# Minibinder design review: a trafficking protein particle complex subunit

The target is a trafficking protein particle complex subunit from Rhabditida.

Target sequence: MSNHIQHLFIINRAGSLIYSWEARTETPEVEKTYEWPIDVHLEEVDQKAVVVFGEKDGIKLRYYVKSVNGETVSGTRLQLGAQQVNVLEYLQEEDHYPVTVKFAAPTVSTNEKIILSSMFHSLFTIAVQLSPCQKSSGVEVLETTQFKLFCLQSRTGVKFVVITSAASNIAADSLLSKMYELYTDFALKNPFYSIDMPIRAQKFDEAIKTLLERAEKNNGAVTF

Starting minibinder: SKELLERYIKAFLDFYREVEKLRKEKKGDEKEIYREALRKHPQVAVIASPEFFEFFEQVAEIAKKFGLTFEELLERIRRRVEELLSQ

Predicted structure:
Amino acid sequence: MSNHIQHLFIINRAGSLIYSWEARTETPEVEKTYEWPIDVHLEEVDQKAVVVFGEKDGIKLRYYVKSVNGETVSGTRLQLGAQQVNVLEYLQEEDHYPVTVKFAAPTVSTNEKIILSSMFHSLFTIAVQLSPCQKSSGVEVLETTQFKLFCLQSRTGVKFVVITSAASNIAADSLLSKMYELYTDFALKNPFYSIDMPIRAQKFDEAIKTLLERAEKNNGAVTF
Amino acid sequence: SKELLERYIKAFLDFYREVEKLRKEKKGDEKEIYREALRKHPQVAVIASPEFFEFFEQVAEIAKKFGLTFEELLERIRRRVEELLSQ
């Protein structure tokens, strides 16, 4: 149903990413019919009409307008019969509504993916390092209007981080403790693993997936 | 590439400075401020959702209590990404 757990990280003492998991599902194309006015914010970025604000209904940031009312958009140009118009201007005219817009996910280079992911994780790593707040359970907590960040640090400096929606009631203390147990069990059972190495093991992925599914199922409930 | 990282950092800094400028001018609520700043600096959309920017600002407020400026926080992010890229 709804996914309240959005990100999970394991970060070594040096701040390097040992493991990451993200709940986000990306669809290659999304189509939606709008009444006036369109509720996603579009701007021209890299010669395309790109979603810059208002992620909703499977439409994500960086998605671009592929077609309008079945007519292909090339860059920002919408073909209407014999003429071309700017799609951003077209969508700002109330007389054109209702309008069906097809959005497509961009092609992102491997280099771009690495940089964006690294920037994203770096901000969360720094946030954990700067946050002095701790619950009585030893879990550090940072809350915003949009999400909650929970962190448990082991004695060896390994950090276990979970990011949830702001409305979540996930039992973060229990989840983080179980993440720690899974990590230590993996390290004990794998003679070729050292404590600071990235984890790239299907069995560990499956264990994390099972843990997260259980935590989502028990959202808002006390679990033991 | 390193050039791409520098462009992304600059885009985020330019966006943040525009948001700060608009807040001082008291033009609209937070949503309208973000929309106007995005109109002026749309390249930031590859790096920062409004949710990400809000989180960044929360971290920046904590950092300010320890004497760390917005620019210094962004510099830490840049350096950390460079370290990860060099691995």

Every structure and binding outcome described here is computed, not measured.

## Binder helices 3 to 5

The first design, p.Arg76Ala, ranks about level with the starting sequence, which remains the template, the best design so far and the basis for the next. Binder position 76, on helix 5, only grazes target Ile126 as either arginine or alanine, so the long side chain seems to add little.

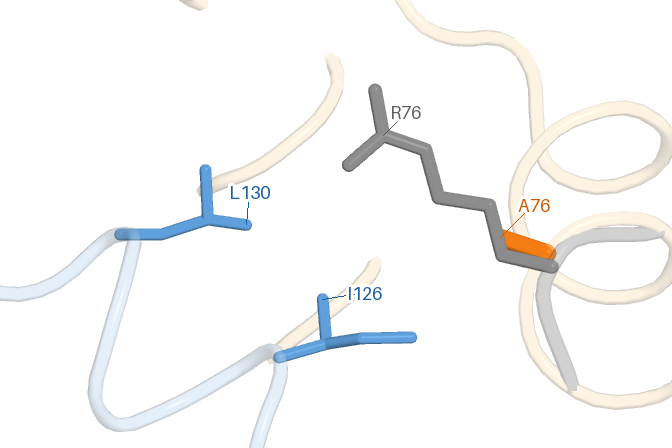
Binder p.Arg76Ala near target Ile126 and Leu130, with the old side chain gray, the new one orange and target residues blue. Throughout, dashed lines are the polar contacts of just the one model drawn; some don't hold up in repeat predictions, and the text doesn't count them.

Predicted affinity rises with p.Ala45Leu/p.Val46Ser/p.Leu84Arg. On helix 3, Ala45 meets only target Val52, whereas leucine also reaches target Val45 and Arg62, with a backbone hydrogen bond to the latter. Binder position 46 stays peripheral. On helix 5, Arg84 exchanges leucine's contacts with target Ser16 and Ser118 for packing against Leu17 and a hydrogen bond to His121. Fuller nonpolar packing and the new polar bonds could both help, but no substitution is isolated. All three enter the template.

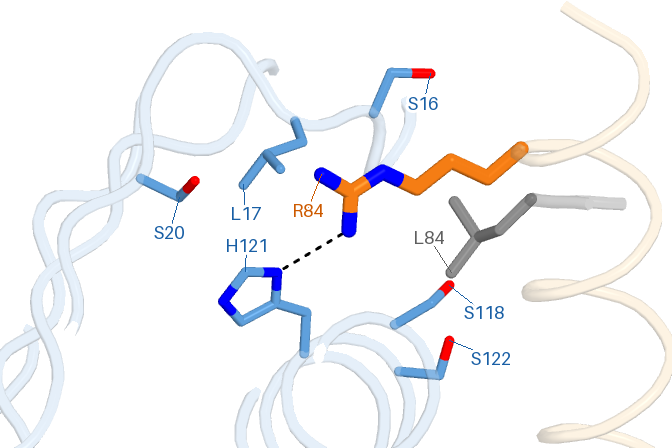
Binder p.Leu84Arg among target Ser16, Leu17, Ser118 and His121.

The combination p.Ser46Thr/p.Ile62Leu/p.Ile77Val is predicted to bind worse and is dropped. Binder Thr46 remains at the margin, while position 62 on helix 4 moves from target Leu142 to Leu130 and Ser131. Binder Val77 keeps target Met119 and Leu123 but lets go of Ser122. Even these conservative exchanges appear to disturb the fit.

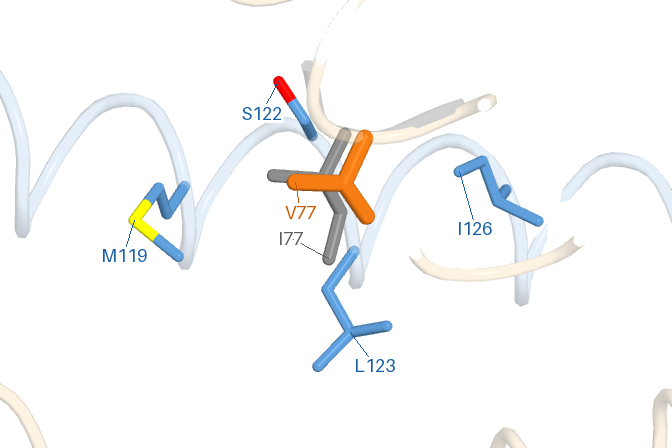
Binder p.Ile77Val facing target Met119, Ser122 and Leu123.

Predicted binding is essentially unchanged by p.Arg80Gln, and the template stands. Binder Arg80 lies against target Ser122 and Ile126 and hydrogen-bonds to Gln129. The shorter glutamine bonds to target Ser122 instead, which may compensate for the lost reach.

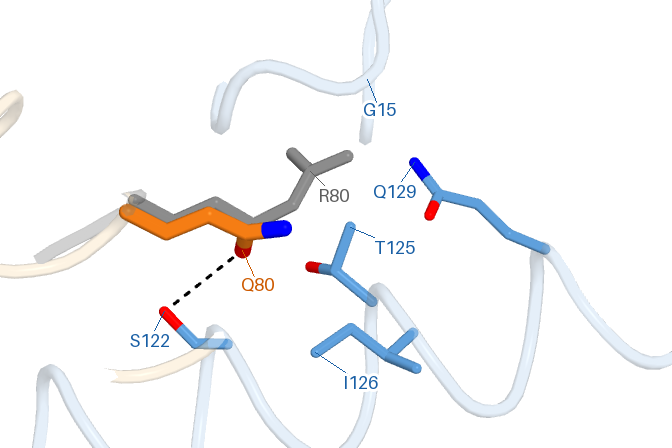
Binder p.Arg80Gln beside target Ser122, Ile126 and Gln129.

On its own, p.Ile77Val ranks lower than the template. Valine retains isoleucine's partners, target Met119, Ser122 and Leu123, although binder Ile62 loses target Leu142. With one carbon fewer, valine probably fills this largely nonpolar site less well. It could also account for the loss in the earlier combination that contains it.

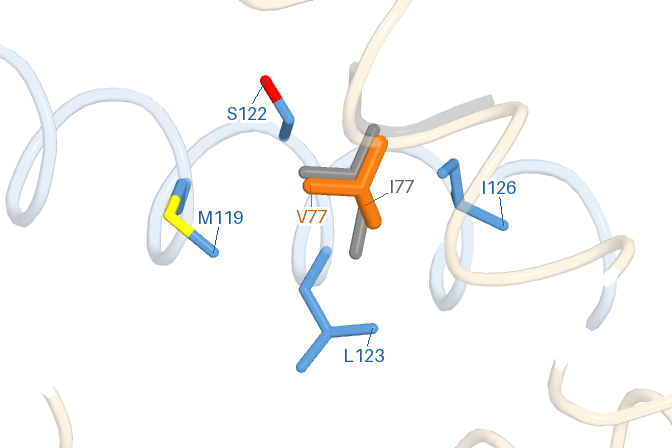
The single binder substitution p.Ile77Val with target Met119, Ser122, Leu123 and Ile126.

A predicted loss follows p.Phe56Ala/p.Phe66Lys/p.Arg80Gln. On helix 4, Ala56 still meets target Leu123 and Lys66 still meets target Leu130, while Gln80 again bonds to target Ser122. Because that glutamine is neutral alone, the likelier cost is the removal of aromatic rings from beside the target leucines, though the two phenylalanines cannot be judged separately.

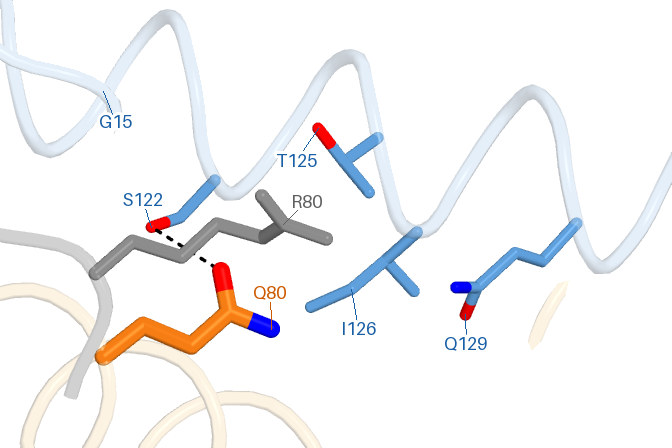
Binder p.Arg80Gln near target Ser122, Thr125, Ile126 and Gln129.

## Binder helix 1 and helices 4 and 5

With p.Leu4His/p.Tyr8Arg/p.Gln58Thr, the ranking hardly moves and the template is retained. Binder His4 gives up leucine's contacts with target Asn111, Glu112 and Ile115. Arg8 forms a salt bridge to target Glu112, replacing tyrosine's hydrogen bond there and its packing along target Ile115, Leu116 and Met119. On helix 4, Gln58 engages the target stretch from Thr144 to Phe147, whereas Thr58 meets Leu123 and Phe147. The binder shifts position, so the even result may conceal offsetting effects.

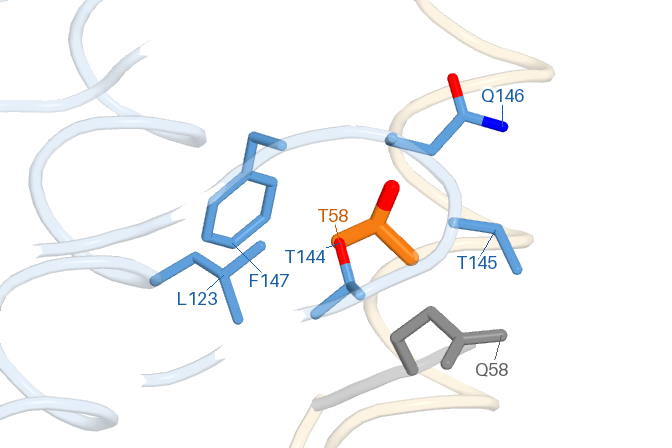
Binder p.Gln58Thr with target Leu123 and Thr144 to Phe147.

The substitution p.Ala63Gly makes no appreciable difference to predicted affinity and is not kept. Either residue at this helix 4 position only brushes target Leu130, suggesting that the methyl group matters little to the interface.

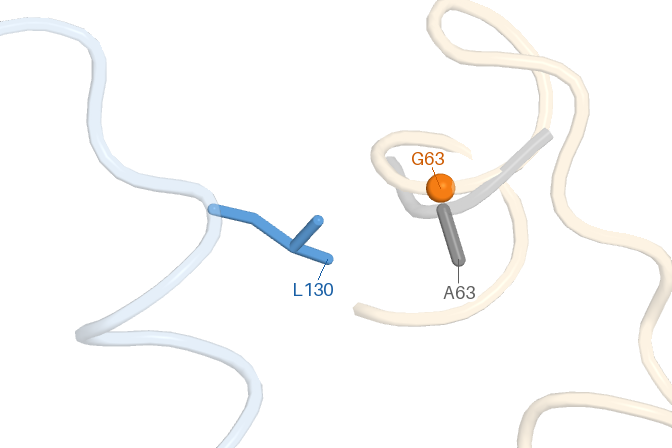
Binder p.Ala63Gly opposite target Leu130.

Predicted binding is far weaker with p.Leu5Met. Methionine rests against target Ile115 as leucine does, but neighboring Leu4 loses target Asn111 and Glu112, and binder Tyr8 loses its hydrogen bond to Glu112. The flexible, unbranched side chain may seat helix 1 differently, although the contacts do not fully explain so large a loss.

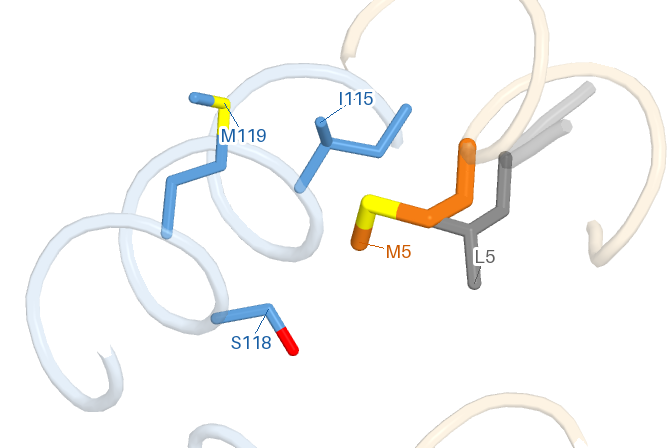
Binder p.Leu5Met beside target Ile115, Ser118 and Met119.

The design p.Tyr8Arg/p.Ser46Val/p.Arg84Glu ranks far lower, and the binder cannot be placed reliably. It removes the Tyr8 ring from target Ile115, Leu116 and Met119, and reverses the charge of Arg84, the partner of target His121. Both are plausible causes, while Val46 merely restores the starting residue at the binder's edge.

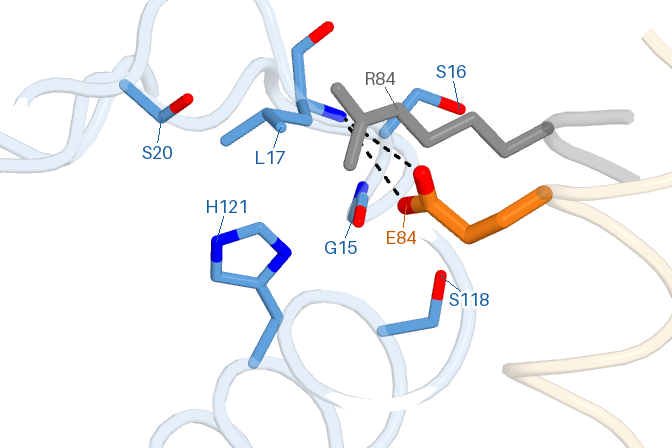
Binder p.Arg84Glu near target Leu17, Ser118 and His121.

Predicted affinity falls steeply with p.Ser49Glu/p.Ile77Leu/p.Val81Phe, leaving no trustworthy arrangement of the complex. In the template, loop residue Ser49 skims target Arg62 and Phe120, Ile77 covers target Met119, Ser122 and Leu123, and Val81 sits against target Ser118 and Met119. Phenylalanine may crowd that last site, but the reshaped position 77 or the added charge could also contribute.

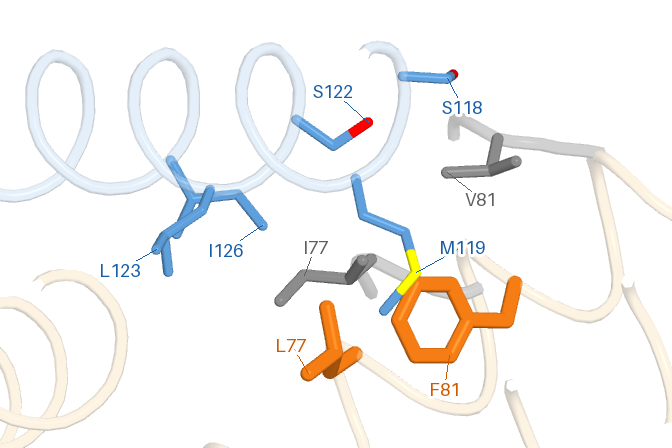
Binder p.Ile77Leu/p.Val81Phe laid onto the template's pose, by target Ser118, Met119, Ser122 and Leu123.

## The target strands at Val52 and Arg62

The p.Leu45Tyr design is predicted to bind worse. Tyrosine preserves the backbone hydrogen bond to target Arg62 and adds a bond to the backbone of target Val52. Its packing, however, moves from target Val45, Val52 and Arg62 to Val52 and Leu61. Leucine's compact, branched shape seems to be worth more here than the extra hydrogen bond.

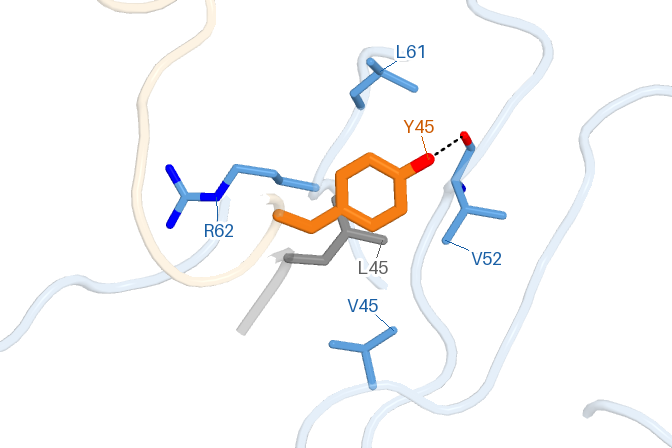
Binder p.Leu45Tyr among target Val45, Val52, Leu61 and Arg62.

## The target's helical face from Ile115 to Gln129

A large predicted loss comes with p.Leu5Ala/p.Arg76Ala/p.Ile77Thr, and the binder's placement becomes uncertain. Ala76 is tolerated alone, which points toward the other substitutions. Ala5 shortens a side chain that meets target Ile115, and Thr77 brings a hydroxyl to the position facing target Met119 and Leu123. Either could weaken hydrophobic packing.

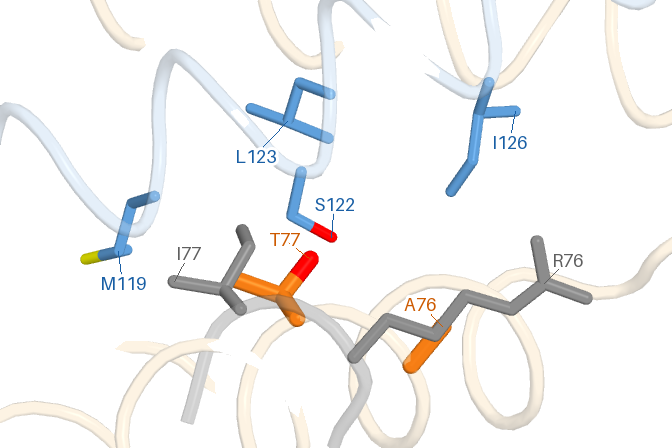
Binder p.Arg76Ala/p.Ile77Thr with target Met119, Leu123 and Ile126.

With p.Leu5Trp, the design ranks much lower. Tryptophan extends beyond target Ile115 to Ser118 and Met119, but binder Tyr8 loses target Leu116 and Met119, and Leu4 loses target Glu112. As with methionine, the replacement seems to unsettle its helix 1 neighbors, despite reaching more of the target itself.

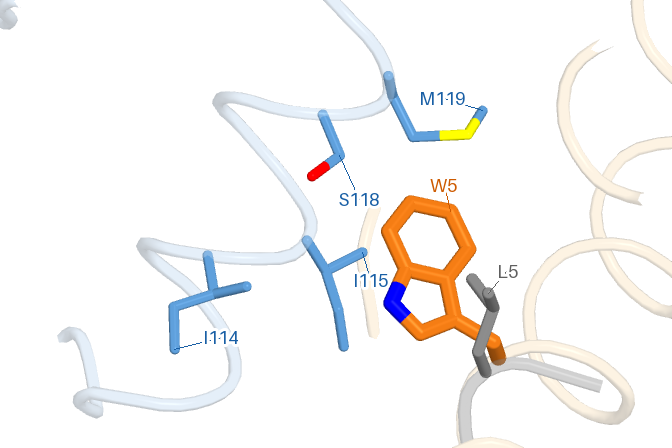
Binder p.Leu5Trp beside target Ile115, Ser118 and Met119.

Predicted affinity holds steady with p.Arg80Met, so the template keeps arginine. Methionine gives up the hydrogen bond to target Gln129 but lies along Ser122, Thr125 and Ile126. Together with the glutamine result, this suggests that the bond is replaceable.

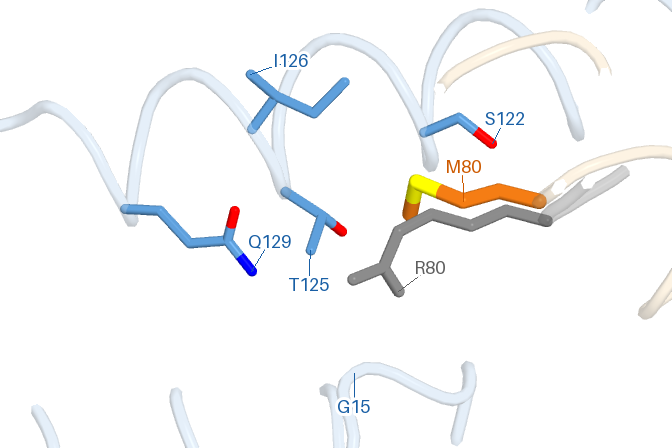
Binder p.Arg80Met along target Ser122, Thr125, Ile126 and Gln129.

The set p.Arg39Asp/p.Ile77Glu/p.Arg80Lys is predicted to bind far worse and yields no dependable binding geometry. Template Arg39, on helix 2, has only slight contact with target Glu43, and binder position 80 accepts other long side chains. Glu77 is therefore the main suspect, since burying a carboxylate against target Met119 and Leu123 would be costly, but it is not tested alone.

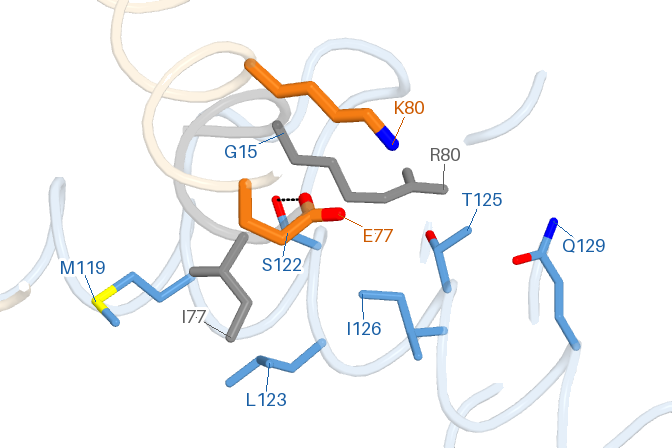
Binder p.Ile77Glu/p.Arg80Lys near target Met119, Leu123, Ile126 and Gln129.

Predicted binding becomes much weaker with p.Val81Asp. Valine's packing against target Ser118 and Met119 gives way to hydrogen bonds with Ser118 and Ser122. The binder moves, separating its Tyr8 from target Leu116 and Met119 and its Arg35 from target Phe53. The new bonds probably cannot repay the cost of stripping water from a charged group.

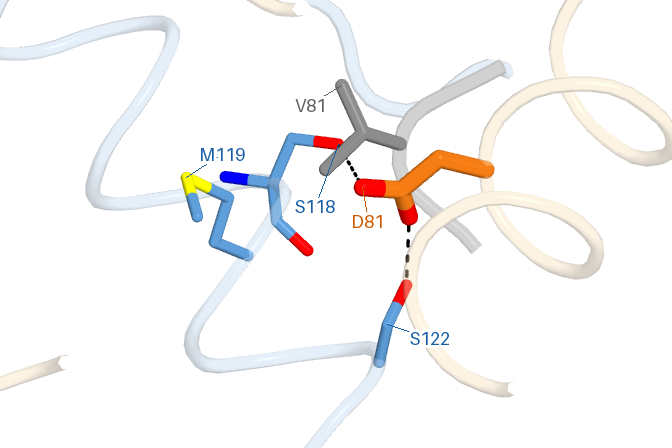
Binder p.Val81Asp by target Ser118, Met119 and Ser122, with the old binder laid onto the new pose.

## The target stretch from Thr144 to Phe147

The substitution p.Gln58Gly brings a large predicted gain and enters the template. Glutamine lies against target Thr144, Gln146 and Phe147 and hydrogen-bonds to Thr145, whereas glycine scarcely engages them. The binder repositions: its Pro50 reaches target Pro106, its Glu51 target Leu116 and its Phe52 target Glu112, while Tyr8 leaves target Ile115, Leu116 and Met119.

Removing the side chain may let helix 4 settle more favorably, outweighing glycine's usual cost in a helix. Movement alone is no explanation, since the designs containing Thr58 or Asp81 also shift without a predicted gain.

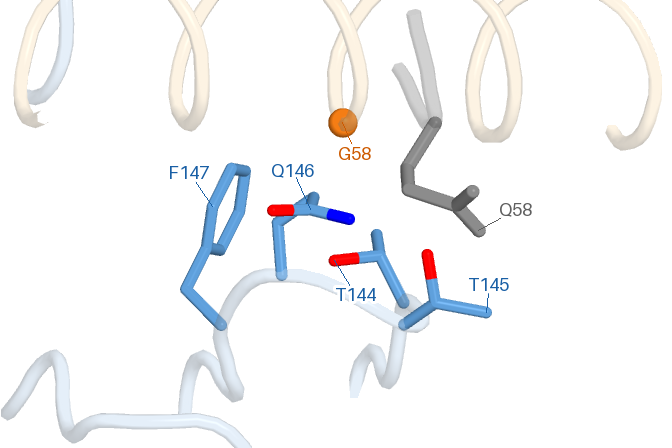
Binder p.Gln58Gly opposite target Thr144, Thr145, Gln146 and Phe147.

## The interface as a whole

The best design overall carries p.Ala45Leu/p.Val46Ser/p.Gln58Gly/p.Leu84Arg. It ranks far higher than the start, and its interface is predicted with confidence.

Final sequence: SKELLERYIKAFLDFYREVEKLRKEKKGDEKEIYREALRKHPQVLSIASPEFFEFFEGVAEIAKKFGLTFEELLERIRRRVEERLSQ

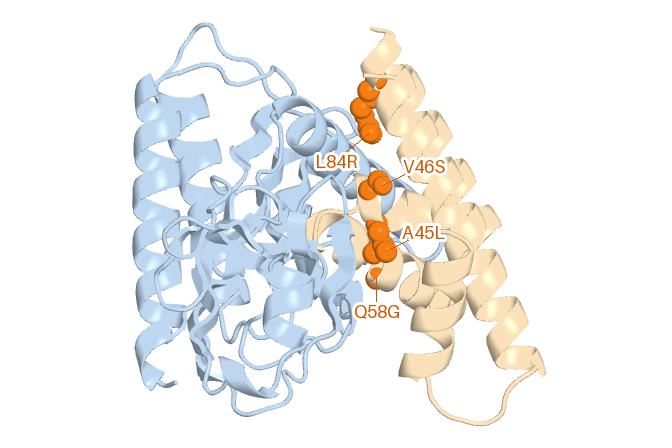
The final complex, with the target pale blue, the binder pale orange and side chains that differ from the start as orange spheres.

The predictions favor hydrophobic cover for the target's helical face. Binder Phe52, Phe55 and Phe56 gather around target Met119, Ile62 spans target Leu123, Leu142 and Phe147, and Phe66 meets target Ala127 and Leu130. Branched aliphatic residues are preferred alongside them: Leu5 against target Ile115, Ile77 against target Met119, Leu123 and Ile126, and Val81 against target Ser118 and Met119.

Around that core, they favor glycine at binder position 58 and leucine over tyrosine at 45, beside target Val52. Polar side chains suit the rim, where binder Glu54 pairs with target Lys60, Glu61 bonds to target Thr145, and Arg84 bonds to target Ser118, His121 and Ser122, although their individual value is untested. Binder positions 63, 76 and 80 tolerate the single substitutions tried, all made before Gly58 moves the binder.

The predictions argue against methionine or tryptophan at binder position 5, a smaller side chain at 77 and a negative charge at 81. With less certainty, because the evidence comes from combinations, they also disfavor polar residues at 77, bulk at 81, charge reversal at 84 and removing the rings at 56 and 66 together.